Antibody Fv edits against ribonuclease P protein component 1

An arginine on a beta strand stood out at this site, where the starting antibody met it with a glutamate, a tyrosine and a backbone hydrogen bond. It belonged to the target, ribonuclease P protein component 1 from the Asgard group. All structures and outcomes here were computed, not measured.

Target sequence: MTITPRNLIGHELVGLKAHVCDSRDPTLICRSGKIIGESKEMITLDTDTGNVLLPKSVCVFDITLPDRTVVRVDGEYLQGRPEDRLKKRLSRRW

Starting Fv: VH: EVQLVQSGAEVKKPGASVKVSCKASGYTFTDYAIHWVRQAPGQGLEWIGYIHPGSGFTTYRRKFQGRVTMTADTSTSTVYMELSSLRSEDTAVYYCAREFRRGRRYYYFDYWGQGTLVTVSS VL: DVQVTQSPSSLSASVGDRVTITCRSSQSIDDKGLISNLSWYLHKPGKAPQLLIYEISKRASGVPDRFSGSGSGTDFTLTISSLQPEDFATYYCQQLWGLTYTFGQGTKVEIK

Predicted starting complex, target first:
Amino acid sequence: MTITPRNLIGHELVGLKAHVCDSRDPTLICRSGKIIGESKEMITLDTDTGNVLLPKSVCVFDITLPDRTVVRVDGEYLQGRPEDRLKKRLSRRW
Amino acid sequence: EVQLVQSGAEVKKPGASVKVSCKASGYTFTDYAIHWVRQAPGQGLEWIGYIHPGSGFTTYRRKFQGRVTMTADTSTSTVYMELSSLRSEDTAVYYCAREFRRGRRYYYFDYWGQGTLVTVSS
Amino acid sequence: DVQVTQSPSSLSASVGDRVTITCRSSQSIDDKGLISNLSWYLHKPGKAPQLLIYEISKRASGVPDRFSGSGSGTDFTLTISSLQPEDFATYYCQQLWGLTYTFGQGTKVEIK
Repeated sequence: MTITPRNLIGHELVGLKAHVCDSRDPTLICRSGKIIGESKEMITLDTDTGNVLLPKSVCVFDITLPDRTVVRVDGEYLQGRPEDRLKKRLSRRW
Repeated sequence: EVQLVQSGAEVKKPGASVKVSCKASGYTFTDYAIHWVRQAPGQGLEWIGYIHPGSGFTTYRRKFQGRVTMTADTSTSTVYMELSSLRSEDTAVYYCAREFRRGRRYYYFDYWGQGTLVTVSS
Repeated sequence: DVQVTQSPSSLSASVGDRVTITCRSSQSIDDKGLISNLSWYLHKPGKAPQLLIYEISKRASGVPDRFSGSGSGTDFTLTISSLQPEDFATYYCQQLWGLTYTFGQGTKVEIK
């Protein structure tokens, strides 16, 4: 399945590159790297200086898709696992 | 006060490269993305891409992928845009612009450089 | 690719006229989760573009209240309630959708 801006919210994020363009925790801003893990509330980012845990709800992410399109996403909408996000969002229309 | 000061006009031959600089002052350089926008003669504004100086993160409009490179030098608070394999269609005024964030969801270009004319001619 | 179309491409008007410029996008601004918004810029020859309106309807600092913006979804409007001599310029709408910035083709406002 091709990842697109529209389906990203319901898609697994592991393997994608991400950049934190904003966060309520200022120490997380500008963190950048490959997403290597995802839980309900957290993203694990593999950065130049080591692994960083990023709370989804406090961050805004620039996420690079496989076709090199970059999408800016409010991390509050990434909470939950992909399958739960897809089910929830389809019933509400995103 | 925020200022973005660009390098001077350039004249290039087809196939060459050009590197335009944009020096920032009056704010924390590493906190804001810098975008590049161009306007060809008789045409509208065209977004090229951006760099975030704090992380080095870049993204480019698909049309420019493979021909544009953006870099930042935090020691001089300067962003560079290099465009290679120039064609006559690349003749334009090139602007740098700072991306400002209001809240989590509103992003716009609040300050712009004065523009740099790049002319590509035989 | 996002398509952004302005109407009209150009117009002639007199000082004091009410001017309305429309902007239509192929992508709705209403996608939740994705960062998406619409802005308006003014551009005069030999000068840098200048932000007028952000967040559809909010005036940037120093922009006179004769400028107003409105709209939703795919359809947006910039209105100048009483055109002044300094308002003769080219106006651009710009949509951010995802992280793609797309300018409309511009609307040139000329003196009659």

Numbering is sequential along each chain. Binder residues are marked VH or VL, and the rest, including that arginine, R72, are the target's.

The first variant, VH R104N with VL G33Y, was predicted to be about neutral for binding and was not kept. VH R104 had formed a salt bridge with target D74 and hydrogen bonds to the backbone of S57 and C59, all lost with the shorter asparagine. The VL tyrosine added hydrogen bonds to the backbone of target P5 and R6 and lay against I9, Y77 and W94. Gain and loss may have cancelled, but neither edit was tried alone.

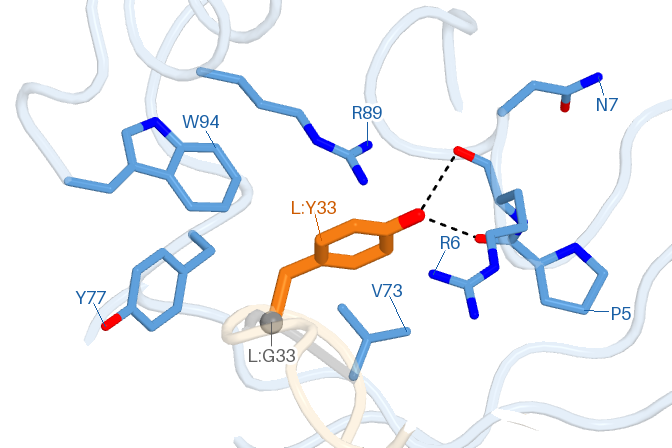
VL G33Y near target P5, R6, Y77 and W94, with the old side chain gray, the new one orange and target residues blue. Here and below, any dashes link polar atoms that lie close in one sampled model; only those that persist from model to model count as bonds in the text.

Against the starting design, VL D31F won on predicted binding and became the best design so far. This CDR-L1 position exchanged a salt bridge with target R6 for packing against the same residue. An aromatic ring can lie along an arginine's flat guanidinium group, which may explain the gain. Elsewhere, VH R105 lost its salt bridge to D74, and VL L99 its backbone hydrogen bond to V70.

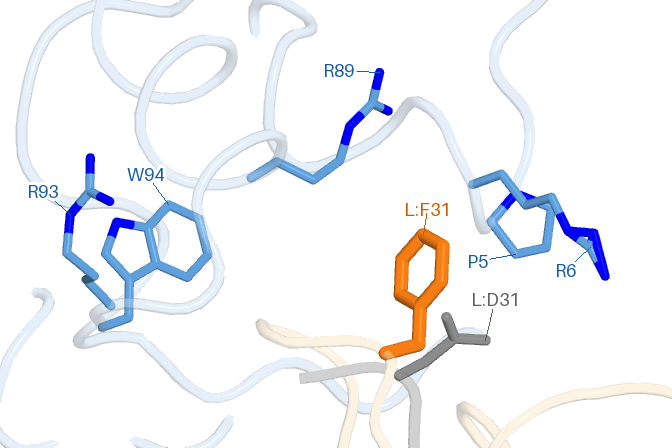
VL D31F near target P5, R6 and R89.

The thing to know about VH G54P is that it weakened the modelled interaction, so it was dropped. The CDR-H2 glycine had only grazed target C30, while proline rested against it. However, contacts from VH F57 to V70 and VL L99 to V71 disappeared, suggesting that the stiffer loop shifted the wider fit.

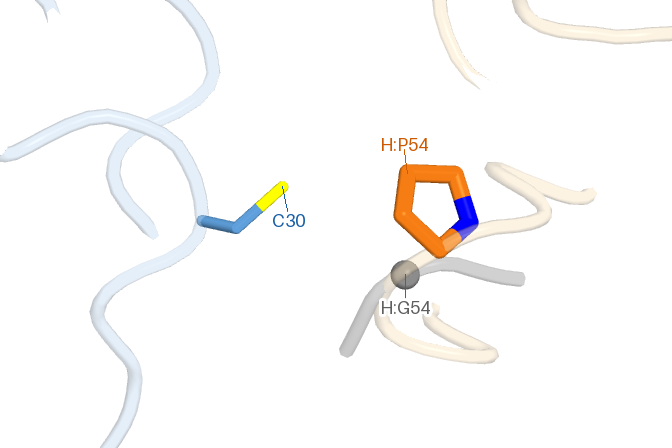
VH G54P beside target C30.

The VL F31M substitution sharply reduced predicted affinity, and phenylalanine stayed. Both side chains lay against target R6, so the contacts alone did not explain the drop. A flat, rigid ring may suit that arginine better than a flexible hydrophobic chain.

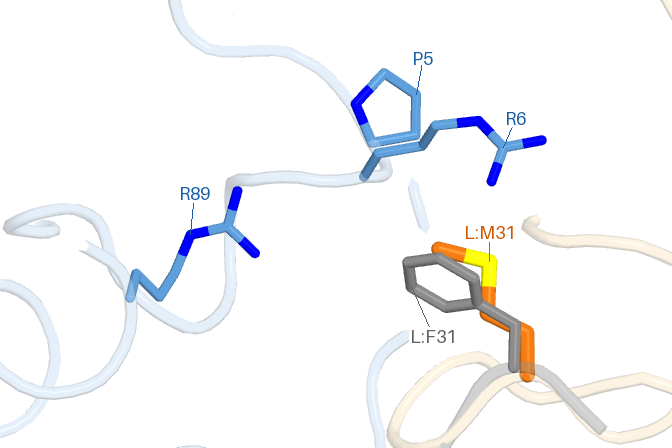
VL F31M near target P5, R6 and R89.

The VL I35N variant was expected to bind far less tightly than the best design so far and was discarded. The CDR-L1 isoleucine had sat against target V60, R72 and D74 while pairing its backbone with that of R72. With asparagine, the complex could not be modelled reliably. The nonpolar side chain probably helped seat that backbone pairing.

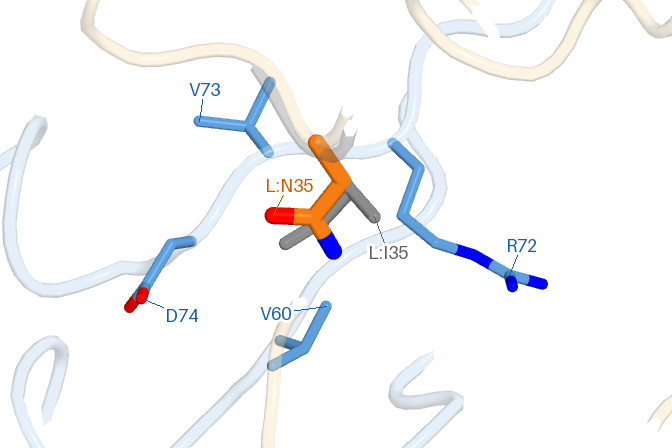
VL I35N with target V60, R72, V73 and D74.

VL I35H with VL G98Q went down as a much worse predicted binder and was also discarded. It replaced the same isoleucine and enlarged a CDR-L3 glycine that had just reached target V71 and R72. No dependable binding arrangement emerged. Losing isoleucine was a plausible cause, though crowding by glutamine could have contributed.

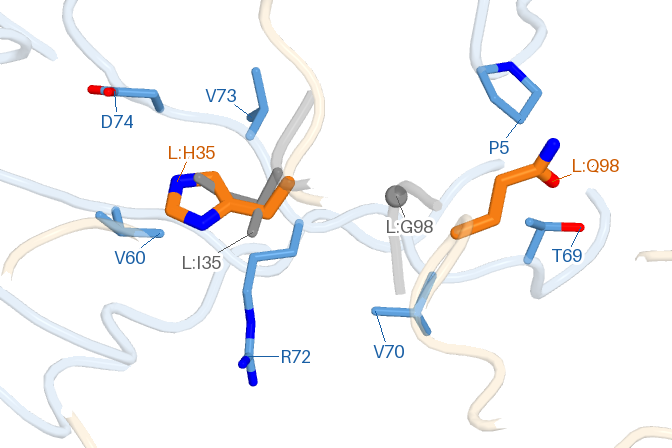
VL I35H and VL G98Q with target V60, V70, R72 and D74.

VH R101K with VH Y107L, both in CDR-H3, was a loss for predicted binding and was not kept. Lysine traded the arginine's packing and salt bridge with target D22 for a hydrogen bond to the C21 backbone, so keeping the charge did not keep the partner. Leucine still met R72, as tyrosine had. The two effects could not be separated.

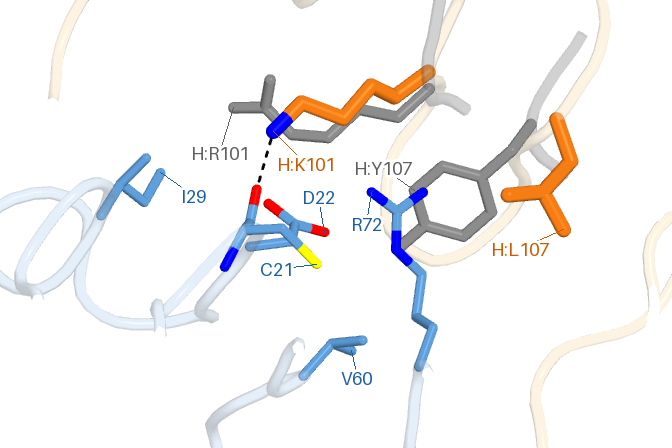
VH R101K and VH Y107L near target C21, D22 and R72.

Against the best design so far, VL L99A came out ahead on computed binding and was carried forward. The CDR-L3 leucine had touched target D62, V70, V71 and R72, whereas alanine touched only the two valines. VL I35 also lost contact with V60 and D74. Reduced packing did not account for a gain, but leucine may have crowded the charged D62 and R72.

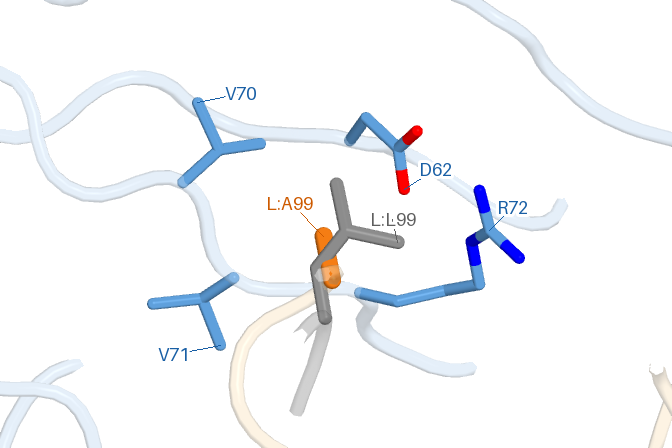
VL L99A near target D62, V70, V71 and R72.

The main point about VH T30D with VL A99Q is that the pair weakened the predicted interaction, and neither edit was retained. In CDR-H1, aspartate remained at the fringe of target C30, like threonine. The VL glutamine kept contact with V70 but lost V71. A longer polar side chain may fit poorly beside these valines, though this variant did not isolate it.

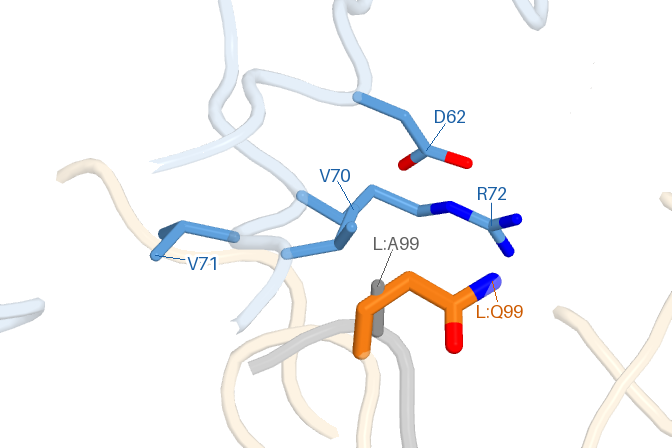
VL A99Q near target D62, V70, V71 and R72.

The VH Y107N substitution reduced modelled affinity and was dropped. Tyrosine had lain against target R72, which asparagine hardly reached, and VH R101 now sat near that arginine's like charge. Along with the earlier leucine variant, this suggested that R72 favored a broad aromatic neighbor.

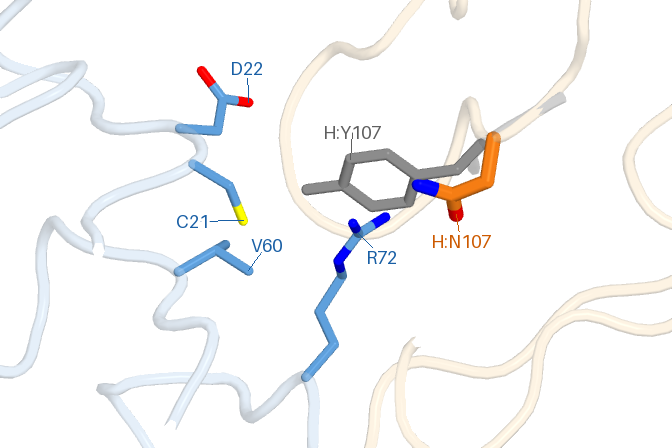
VH Y107N near target D22, V60 and R72.

The variant with VH Y107K and VL A99E was predicted to bind far less tightly than the best design so far and was set aside. It could not be placed on the target with confidence, so its contacts were unknown. Lysine may have repelled target R72, and glutamate may have been unwelcome beside V70, V71 and the acidic D62.

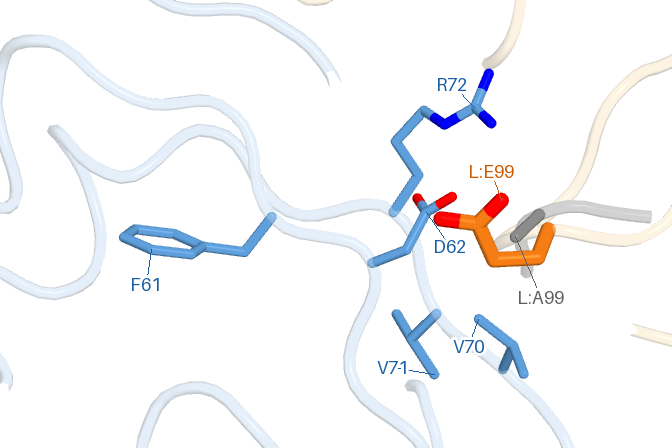
VL A99E, laid onto the earlier design's pose, near target D62, V70, V71 and R72.

VH S55D with VL L34P registered as a better predicted binder and became the best design so far. In CDR-H2, aspartate kept serine's hydrogen bond to target H19 and its contact with C30, and added a hydrogen bond to S32. In CDR-L1, proline held on to V71 but gave up P5. VH R104 gained a hydrogen bond to the V58 backbone and VL I35 reached V73, while VL G33 lost its backbone bond to D74. The added polar contacts, a more rigid loop, or both may have helped.

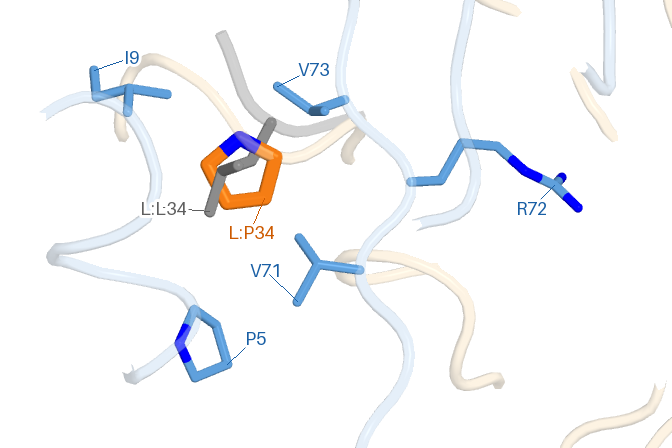
VL L34P near target P5, V71 and V73.

VH D55K was a loss for computed binding, so aspartate stayed. Lysine lost the hydrogen bonds to target H19 and S32 and only brushed C30 and D48. A long, positive side chain apparently could not stand in for a short hydrogen bond acceptor.

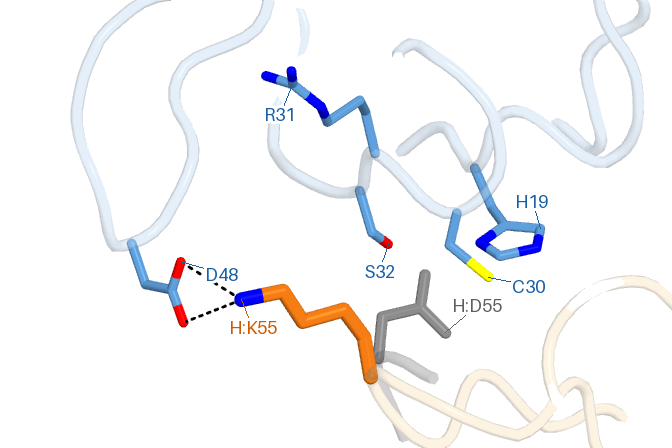
VH D55K near target H19, C30, S32 and D48.

Against the best design so far, VH D55N lost heavily on predicted binding and was dropped. Asparagine kept the target H19 bond and C30 packing, but bonded to the C30 backbone in place of S32. Both replacements pointed to a role for the carboxylate and its S32 bond. The contacts did not show why this milder edit fared worse than lysine.

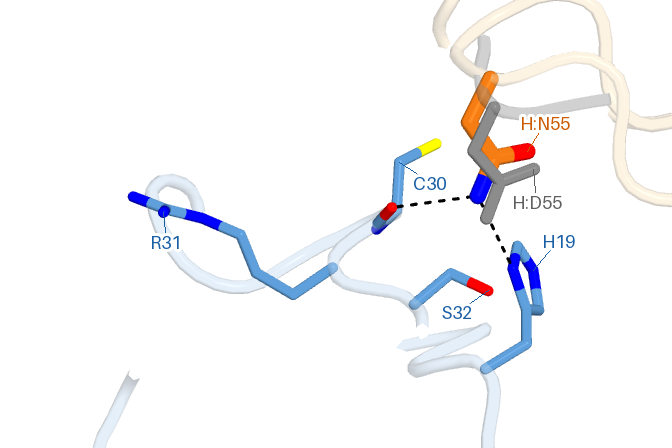
VH D55N near target H19, C30 and S32.

The thing to know about VH H52Y is that it left the predicted strength of the interaction about the same, and histidine was retained. Tyrosine preserved this CDR-H2 position's packing with target H19 and C30, and both touched C21 and hydrogen bonded to its backbone. VL I35 meanwhile lost V73. The extra contacts brought no clear benefit.

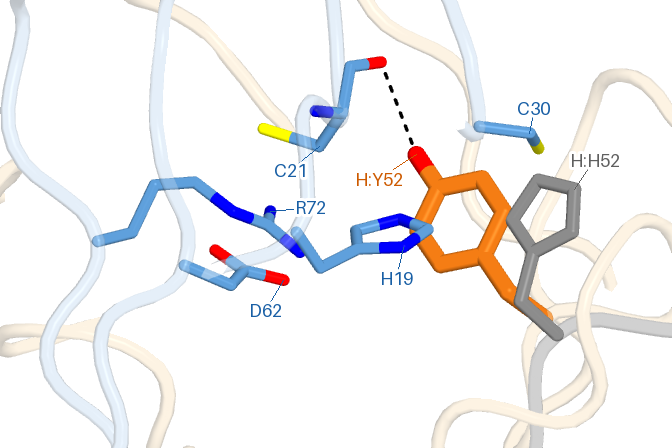
VH H52Y near target H19, C21 and C30.

The VH Y50H substitution was roughly neutral for modelled affinity and was not adopted. The CDR-H2 tyrosine had hydrogen bonded to target D62, while histidine only skimmed R72. That bond seemed dispensable, unless renewed contact between VL I35 and D74 made up for it.

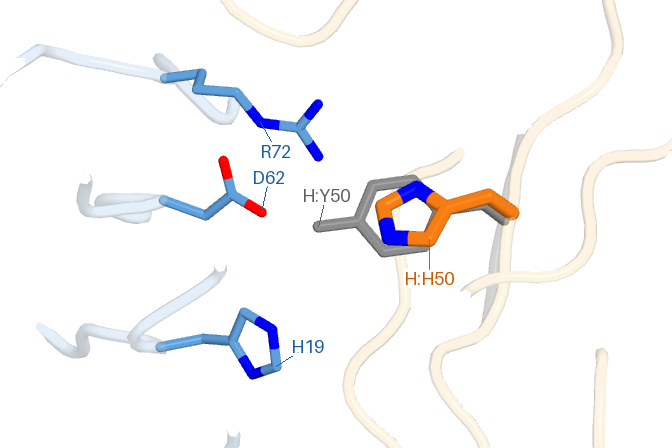
VH Y50H near target H19, D62 and R72.

The best design overall carried VH S55D with VL D31F, VL L34P and VL L99A. It was predicted to bind far better than the start, and its interface was modelled with confidence.

Final Fv: VH: EVQLVQSGAEVKKPGASVKVSCKASGYTFTDYAIHWVRQAPGQGLEWIGYIHPGDGFTTYRRKFQGRVTMTADTSTSTVYMELSSLRSEDTAVYYCAREFRRGRRYYYFDYWGQGTLVTVSS VL: DVQVTQSPSSLSASVGDRVTITCRSSQSIDFKGPISNLSWYLHKPGKAPQLLIYEISKRASGVPDRFSGSGSGTDFTLTISSLQPEDFATYYCQQLWGATYTFGQGTKVEIK

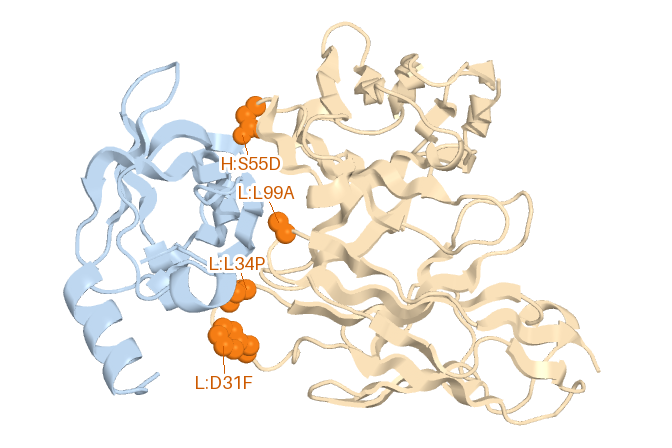
The final complex, with the target pale blue, the binder pale orange and side chains that differ from the start as orange spheres.

The predictions favored a binder that gripped the target strand around R72. Hydrophobic VL I35 and small VL A99 paired with the backbone of R72 and V70, while acidic VH E99 and aromatic VH Y107 met R72 itself. On the flanks, they favored an aromatic ring at VL 31 against target R6 and a short acidic side chain at VH 55 for H19 and S32. VH R101 and VH R104 supplied salt bridges to D22 and D74, and VL P34 lay against V71, though none was tested alone. VH 50 and VH 52 each tolerated a different ring. The predictions argued against proline at VH 54, methionine at VL 31, lysine or asparagine at VH 55, asparagine at VL 35 or VH 107, and, less certainly, any large or charged side chain at VL 99.